The target is a GAF domain-containing protein from Burkholderiales.

Target sequence: MARKTFIRAAEFWLPSPDGSLLEFGGGVFGDCKRFEAATRSLRFGRGDGLPGMAWDKGHPIVLSDLADPLFRRSAVAQAEGLSCGIALPLFQHGALRAVVLLFCGDDEDHAGAIELWRNGPEPSPDLTLVDGYYGSTGDTFAFISRATAFRRGTGLPGRVWAEGGPVFLGDLGKGSGFLRADSAVKVGINRGFALPCPSTDGAEYVIAFLSALATPIARSVSAWESDGTAAGVRRRFAFAEPEGRLEGPGPQHEAALAAQALHGARPVAGANLVAMPFMPIGMPTTVLMLQLD

Starting binder sequence: SGEEKVYRLTPRPGNPPRVIRIQLLSETKIKIKLADKGEEIALVYYIYSLKRDENGDIIAVRAKEVDSGLEIIIRKLERISESEVN

Modelled complex:
């Protein structure tokens, strides 16, 4: 039986040659064909739609309700069962390089969450929740999460913040380092994936995806980096369901896609793969790869 | 230990207000209760700080859950009566 992933679709937008608009750069849409068709004809100015708002604000944007007037594809998204989305602006040397959008579905038997964490002087120098989608997870988990502050190095968001790279937790039970385990178990959440997100506003952001045991966040998640040669890449880590942590260099077609994203400094898509380069100033690029259904 | 008191919390724009219940268990611990799907969840916290208004009512909490170590920050609490709970 094919497993349904929480992330249903991914797409990315690239600046036009003159820099005035965002144009469709590719994506992975799975069975969301009507959504794909509607998407390919769009372009977004700065501040226009979800991609344009991420461009304008210079930080991630969570839309927990795709009926929001900001979102220009509400009817077709609803028809395809998409519940929420997140936009990730990617920068190179302070300039916008791409905006990546991830869309998630929540149905009657699945629970999932998307969380956006940020540090700042208010309400805390530690990470606190800026926005989140909690769907069918219930009010208690959402309340606990909205009240939570994570010090650097603590919990899933704090580990991402301290480590500066993606973290995947395949089991959020006791002993996992996931501090909200008790409340998460009550709503069926047992997997977490989080990544650092660049911004231009001086704050540090972490995005977290949480999903139920039966619903992987993605079929696989991997991180890739330069191997020190001009063209080569190596897989830093990978997780897949049900295998767990994957060892070894990974498939050649994934390495090729990761190399394209790394060297092109832009997202790229394969058949069911999306590769996203994270290009922090003064740090080596990490390519995050998601395998969707 | 003190009397359990009822508060309204209005988080951010677009989110509905939430009723929570807070009881001081000692000078160093509080219990916070909330309801979800008819079931009551209660958590005990070690107090880092409490901020109070002119009437002595709690308006902000910084605390650490005793069992998990999860730290919380709750602000803009409004003391209400039982009759003000829907």
């Amino acid at each position: 039986m094919a497993r349904k992933t929480f992330i249903r679709a991914a797409e990315f937008w690239l600046p036009s040659p003159d820099g005035s608009l965002l144009e469709f750069g590719g994506g992975v849409f799975g069975d969301c064909k009507r959504f794909e068709a509607a998407t390919r004809s769009l372009r977004f100015g700065r501040g226009d739609g979800l991609p344009g708002m991420a461009w304008d604000k210079g930080h991630p944007i969570v839309l927990s309700d795709l009926a929001d007037p900001l979102f220009r594809r509400s009817a077709v998204a609803q028809a395809e069962g998409l519940s929420c989305g997140i936009a990730l602006p990617l920068f190179q040397h302070g300039a916008l390089r791409a905006v990546v959008l991830l869309f998630c579905g929540d149905d009657e038997d699945h629970a999932g969450a998307i969380e956006l964490w940020r540090n700042g002087p208010e309400p805390s120098p530690d990470l606190t929740l800026v926005d989140g989608y909690y769907g069918s997870t219930g009010d208690t988990f959402a309340f606990i999460s909205r009240a939570t502050a994570f010090r650097r190095g603590t919990g899933l968001p704090g580990r991402v913040w301290a480590e500066g790279g993606p973290v995947f937790l395949g089991d959020l039970g006791k002993g996992s380092g996931f501090l909200r385990a008790d409340s998460a178990v009550k709503v069926g959440i047992n997997r977490g994936f989080a990544l650092p997100c660049p911004s231009t506003d001086g704050a540090e952001y972490v995005i977290a995806f949480l999903s139920a045991l039966a619903t992987p966040i993605a079929r696989s998640v991997s991180a890739w980096e330069s191997d020190g040669t001009a063209a080569g890449v190596r897989r830093r880590f990978a997780f897949a369901e049900p295998e767990g942590r994957l060892e070894g260099p990974g498939p050649q077609h994934e390495a090729a896609l990761a190399a394209q994203a790394l060297h092109g400094a832009r997202p790229v898509a394969g058949a069911n793969l999306v590769a996203m380069p994270f290009m922090p100033i003064g740090m080596p690029t990490t390519v995050l790869m998601l395998q969707l259904d | 230990s003190g009397e359990e008191k009822v508060y309204r919390l209005t988080p951010r724009p677009g989110n509905p207000p939430r009723v929570i219940r807070i009881q001081l268990l000692s000078e160093t611990k509080i219990k916070i209760k909330l309801a979800d799907k008819g079931e009551e969840i209660a958590l005990v916290y070690y107090i880092y700080s409490l901020k109070r208004d002119e009437n002595g009512d709690i308006i902000a909490v910084r605390a650490k859950e005793v069992d998990s170590g999860l730290e919380i920050i709750i602000r803009k609490l409004e003391r209400i009566s039982e009759s003000e709970v829907n």

All structures and binding outcomes here are predictions from modelled target–binder complexes, not measurements.

Problem: How does binding shift, if at all, with the binder mutation R12D?

Solution: Predicted binding hardly shifts, so the starting binder remains our baseline. In a binder loop, Arg12 hydrogen-bonds to the backbone of target Val130 but lies near the positive target Arg146. Aspartate keeps no steady contact, so losing the bond and relieving the repulsion may cancel out.

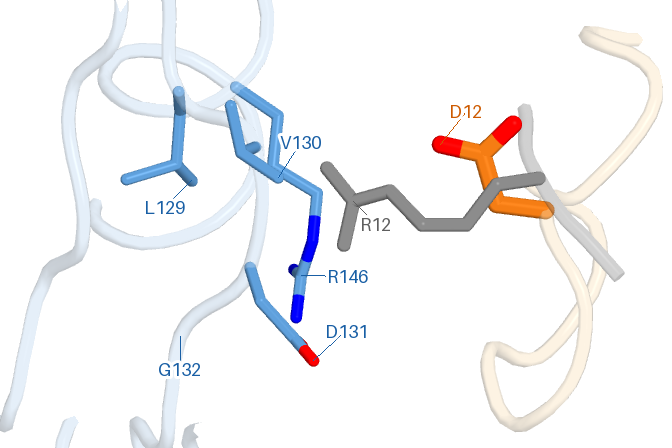
R12D near target Val130 and Arg146, with the old side chain gray, the new one orange and target residues blue. Dashes in these pictures mark polar contacts in a single prediction; some don't hold up in repeat predictions, and the text doesn't count them.

Problem: Is the L9W mutant worth synthesizing for tighter binding?

Solution: Likely yes; it is predicted to bind better and becomes the baseline. On the binder's first strand, leucine touches only target Phe143, whereas tryptophan spans Phe143, Arg146 and Ala147 of the target helix. Its broad ring probably buries more surface. Binder Pro11 also gains contact with target Arg146, and binder Arg12 now hydrogen-bonds to target Thr128 and the Leu129 backbone.

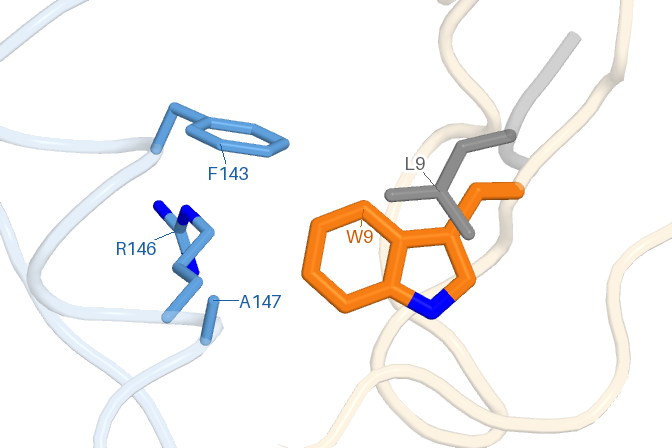
L9W beside target Phe143, Arg146 and Ala147.

Problem: Does K37R/I41E bind less or more avidly than the baseline?

Solution: More avidly in the model, and both loop mutations carry forward. Binder Arg37 only grazes target Asp139 and Thr140, giving up lysine's hydrogen bond to the target Ser136 backbone. Binder Glu41 hydrogen-bonds to target Thr140, which isoleucine merely brushes. A carboxylate suits that hydroxyl, but neither mutation can be credited alone.

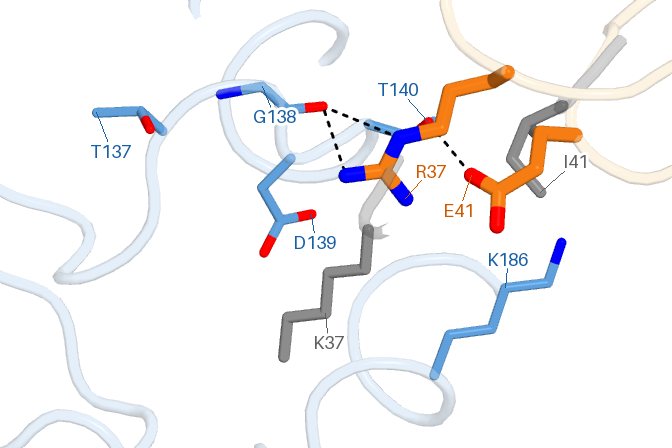
K37R/I41E near target Asp139 and Thr140, with the old binder laid onto the new pose.

Problem: Which way, if any, does R18F move binding?

Solution: Upward, by prediction, making this the baseline. On the binder's second strand, arginine scarcely reaches target Asp139, while phenylalanine rests against target Ala142, Phe143 and Arg146. An aromatic ring plausibly suits this largely nonpolar patch. Binder Ile74 also gains contact with target Phe143.

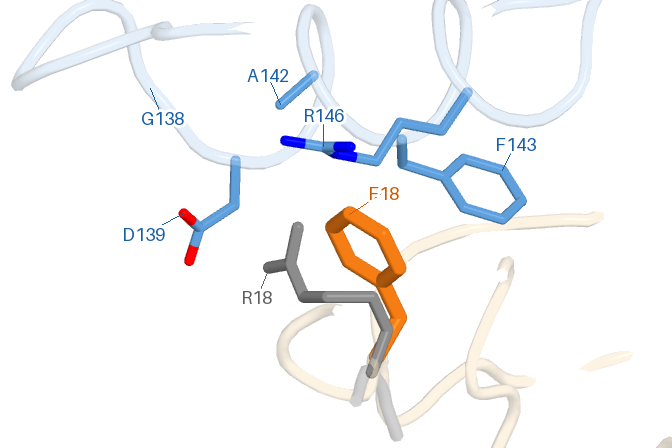
R18F beside target Ala142, Phe143 and Arg146.

Problem: Would you make W9P to get a tighter binder?

Solution: No, it is predicted to bind far worse. Proline loses the tryptophan's contacts with target Phe143, Arg146 and Ala147. Lacking a backbone amide hydrogen, it may also disturb the binder strand.

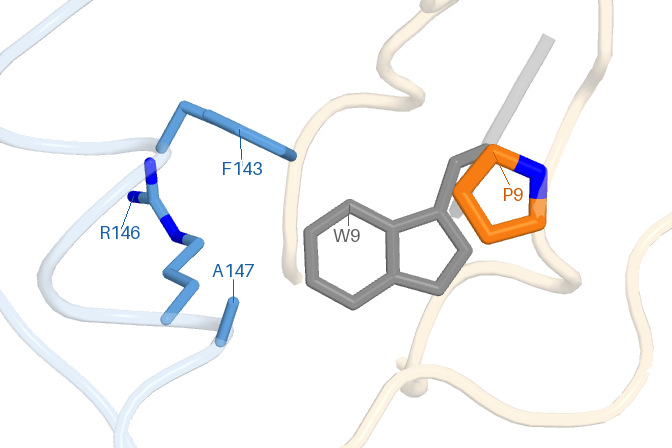
W9P beside target Phe143, Arg146 and Ala147.

Problem: Is E71N a less or more avid binder than the baseline?

Solution: About equally avid in the model, so the baseline stands. On the binder's sixth strand, asparagine loses glutamate's salt bridge to target Arg151 but keeps the backbone hydrogen bond with target Ala149. The salt bridge appears dispensable.

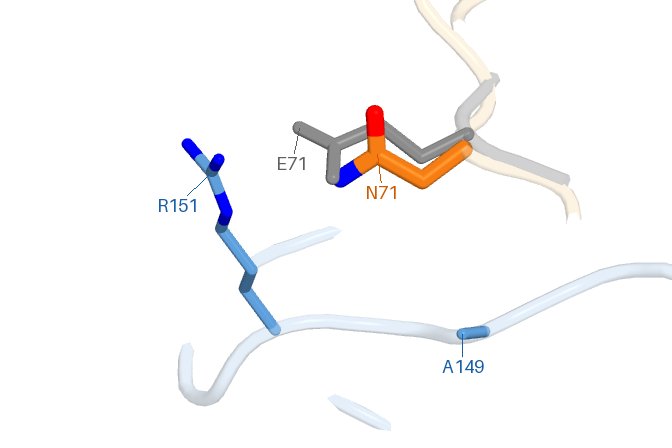
E71N beside target Ala149 and Arg151.

Problem: What happens to binding with L34S?

Solution: Predicted binding falls steeply. Leu34, on the binder's third strand, lies against target Asp139, Thr140 and Phe143. Small, polar serine holds none of these contacts and probably leaves a gap against the helix.

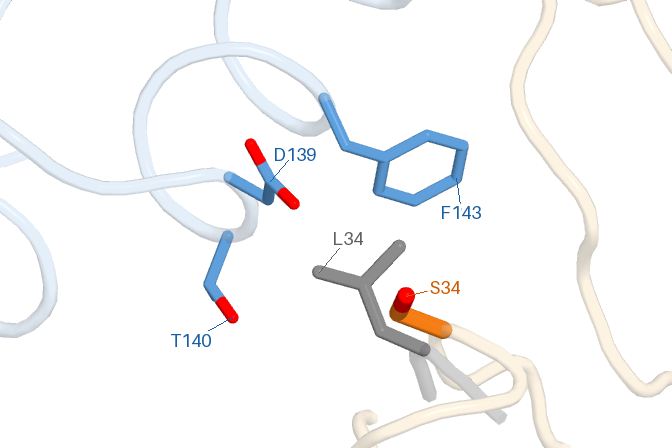
L34S beside target Asp139, Thr140 and Phe143.

Problem: If tighter binding is the goal, does R37K/L43F merit synthesis?

Solution: Probably not; computed binding looks unchanged, and neither mutation is kept. Binder residue 37 only skims the target either way. On the binder's fourth strand, Phe43 retains leucine's contact with target Ile144 and adds Thr140, with no evident benefit in this pairing.

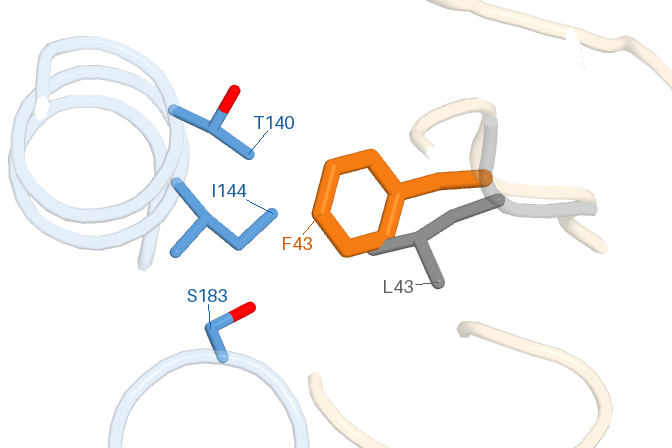
L43F beside target Thr140 and Ile144.

Problem: Does W9Q hold the target less or more avidly?

Solution: Far less avidly, the model predicts. Glutamine makes none of tryptophan's steady contacts with the target helix. Since glutamine generally fits a strand, the missing ring is a likelier cause than backbone distortion.

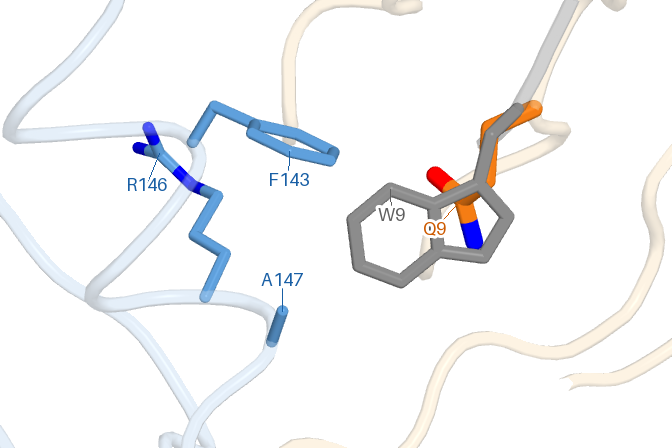
W9Q beside target Phe143, Arg146 and Ala147.

Problem: How does binding respond to F18W?

Solution: It shifts downward in the prediction, so binder Phe18 stays. Tryptophan still touches target Ala142, Phe143 and Arg146 and adds Asp139, but binder Ile74 loses target Phe143. The larger ring may unsettle neighbouring packing.

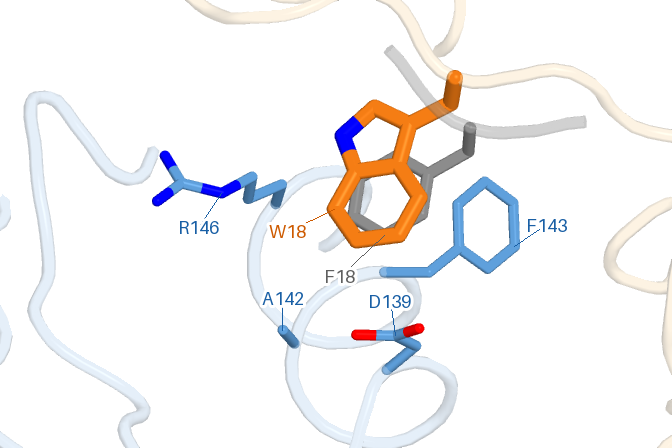
F18W beside target Asp139, Ala142, Phe143 and Arg146.

Problem: Is W9S worth making for higher affinity?

Solution: No, its predicted binding is far weaker. Serine seems too short to bridge target Phe143, Arg146 and Ala147 as tryptophan does. Binder Pro11 and Arg12 also lose their packing against target Arg146 and Val130, respectively.

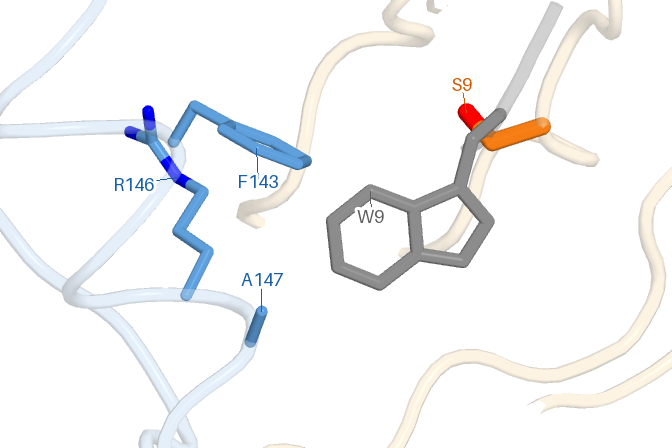
W9S beside target Phe143, Arg146 and Ala147.

Problem: Will I32V bind less or more avidly than the baseline?

Solution: About equally, by prediction, and the baseline stays. Both side chains reach target Phe143 from the binder's third strand, so isoleucine's extra carbon seems unnecessary.

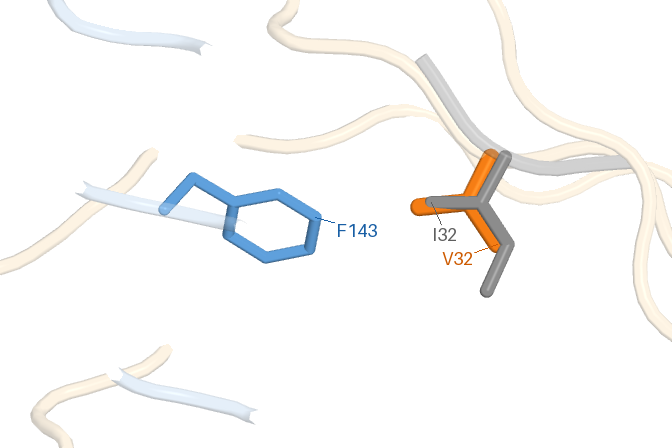
I32V beside target Phe143.

Problem: Does binding shift with W9F/I73L?

Solution: It is predicted to shift downward, and the pair is set aside. Binder Phe9 keeps target Phe143 and Ala147 but misses Arg146. Binder Leu73 keeps its backbone hydrogen bond with target Ala147 while trading contact with target Ala149 for Pro123. The smaller ring could explain the decline, but neither mutation is tested alone.

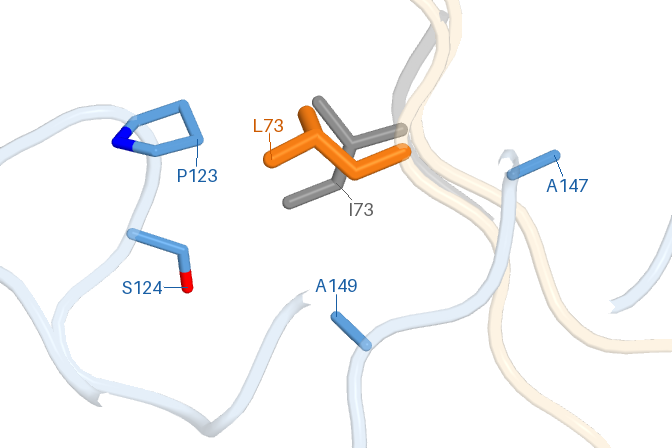
I73L near target Pro123, Ala147 and Ala149.

Problem: Should we synthesize I73V in pursuit of tighter binding?

Solution: Probably not; modelled binding is about the same, so binder Ile73 stays. Valine loses contact with target Ala149 but preserves the backbone bond with target Ala147, which may matter more on this strand.

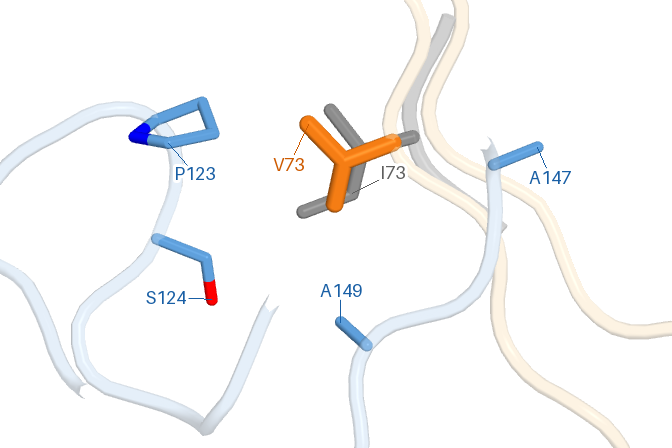
I73V near target Pro123, Ala147 and Ala149.

Problem: Is F18Q less or more avid than the baseline?

Solution: Less avid, according to the model. Glutamine only brushes target Phe143 and Arg146 and loses Ala142. Like arginine at this binder position, it seems a poor substitute for a flat, nonpolar ring.

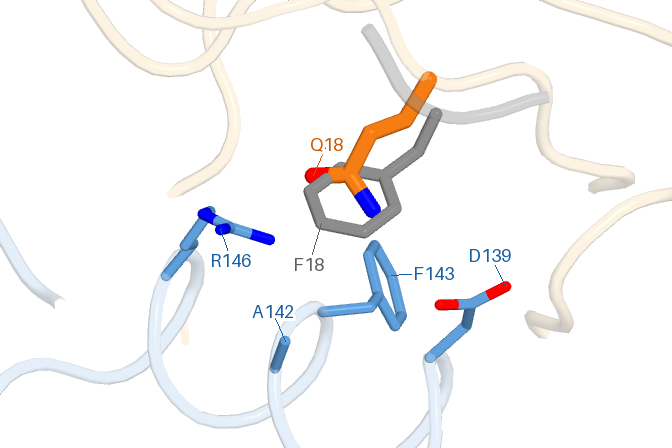
F18Q beside target Ala142, Phe143 and Arg146.

Problem: Where does R12F take binding?

Solution: Sharply downward, by prediction. Phenylalanine still touches target Val130 but cannot make arginine's hydrogen bonds to target Thr128 and the Leu129 backbone. Those bonds appear only after L9W, which may explain why the starting binder tolerates R12D while this baseline seems to need arginine.

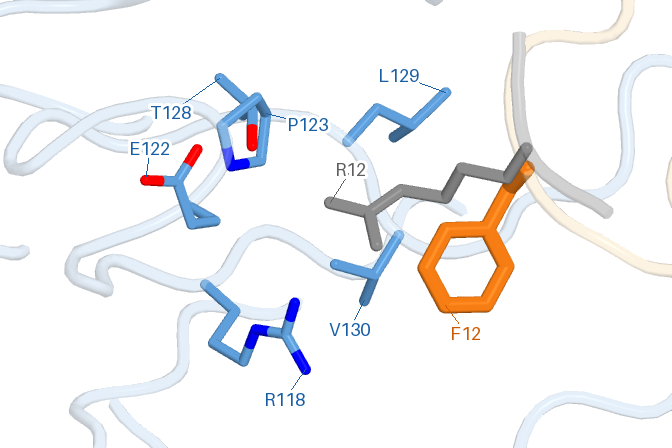
R12F near target Thr128, Leu129 and Val130.

Problem: Would E71D be worth making to tighten binding?

Solution: Probably not; predicted binding looks unchanged, and the baseline holds. Aspartate keeps the backbone bond with target Ala149 and the salt bridge to target Arg151, though it lies near the negative target Asp126. Together with E71N, this suggests a tolerant position.

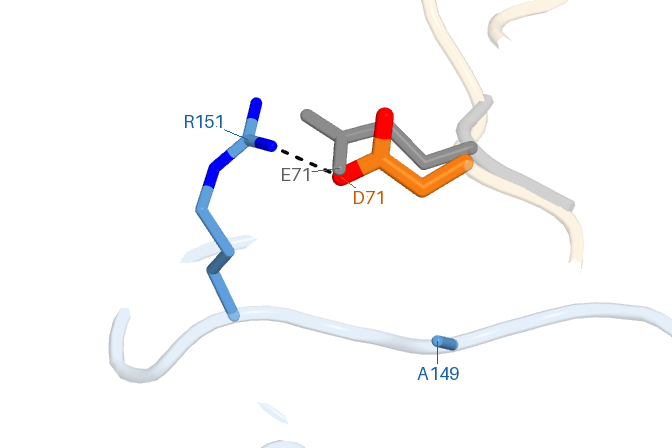
E71D beside target Ala149 and Arg151.

The best design overall carries L9W/R18F/K37R/I41E. It is predicted to bind far better than the start, with a confidently modelled interface.

Final binder sequence: SGEEKVYRWTPRPGNPPFVIRIQLLSETKIKIKLADRGEEEALVYYIYSLKRDENGDIIAVRAKEVDSGLEIIIRKLERISESEVN

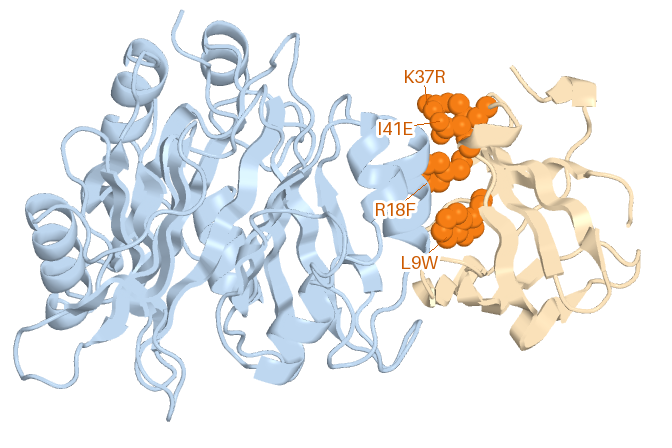
The final complex, with the target pale blue, the binder pale orange and the L9W/R18F/K37R/I41E side chains as orange spheres.

So what does this target want? The predictions favor nonpolar cover for its helix around Phe143, supplied by binder tryptophan at 9, phenylalanine at 18 and leucine at 34. Alongside Trp9, they favor binder Arg12 for hydrogen bonds to the target strand at Thr128 and Leu129. Binder Arg37 and Glu41 are supported only as a pair. Binder positions 71 and 73 bond through their backbones and, like 32, tolerate the conservative single mutations tried.

The predictions argue against proline or polar residues at binder position 9, serine at 34 and phenylalanine at 12. At 18, they disfavor both flexible polar side chains and the bulkier tryptophan, so ring size needs to match each site.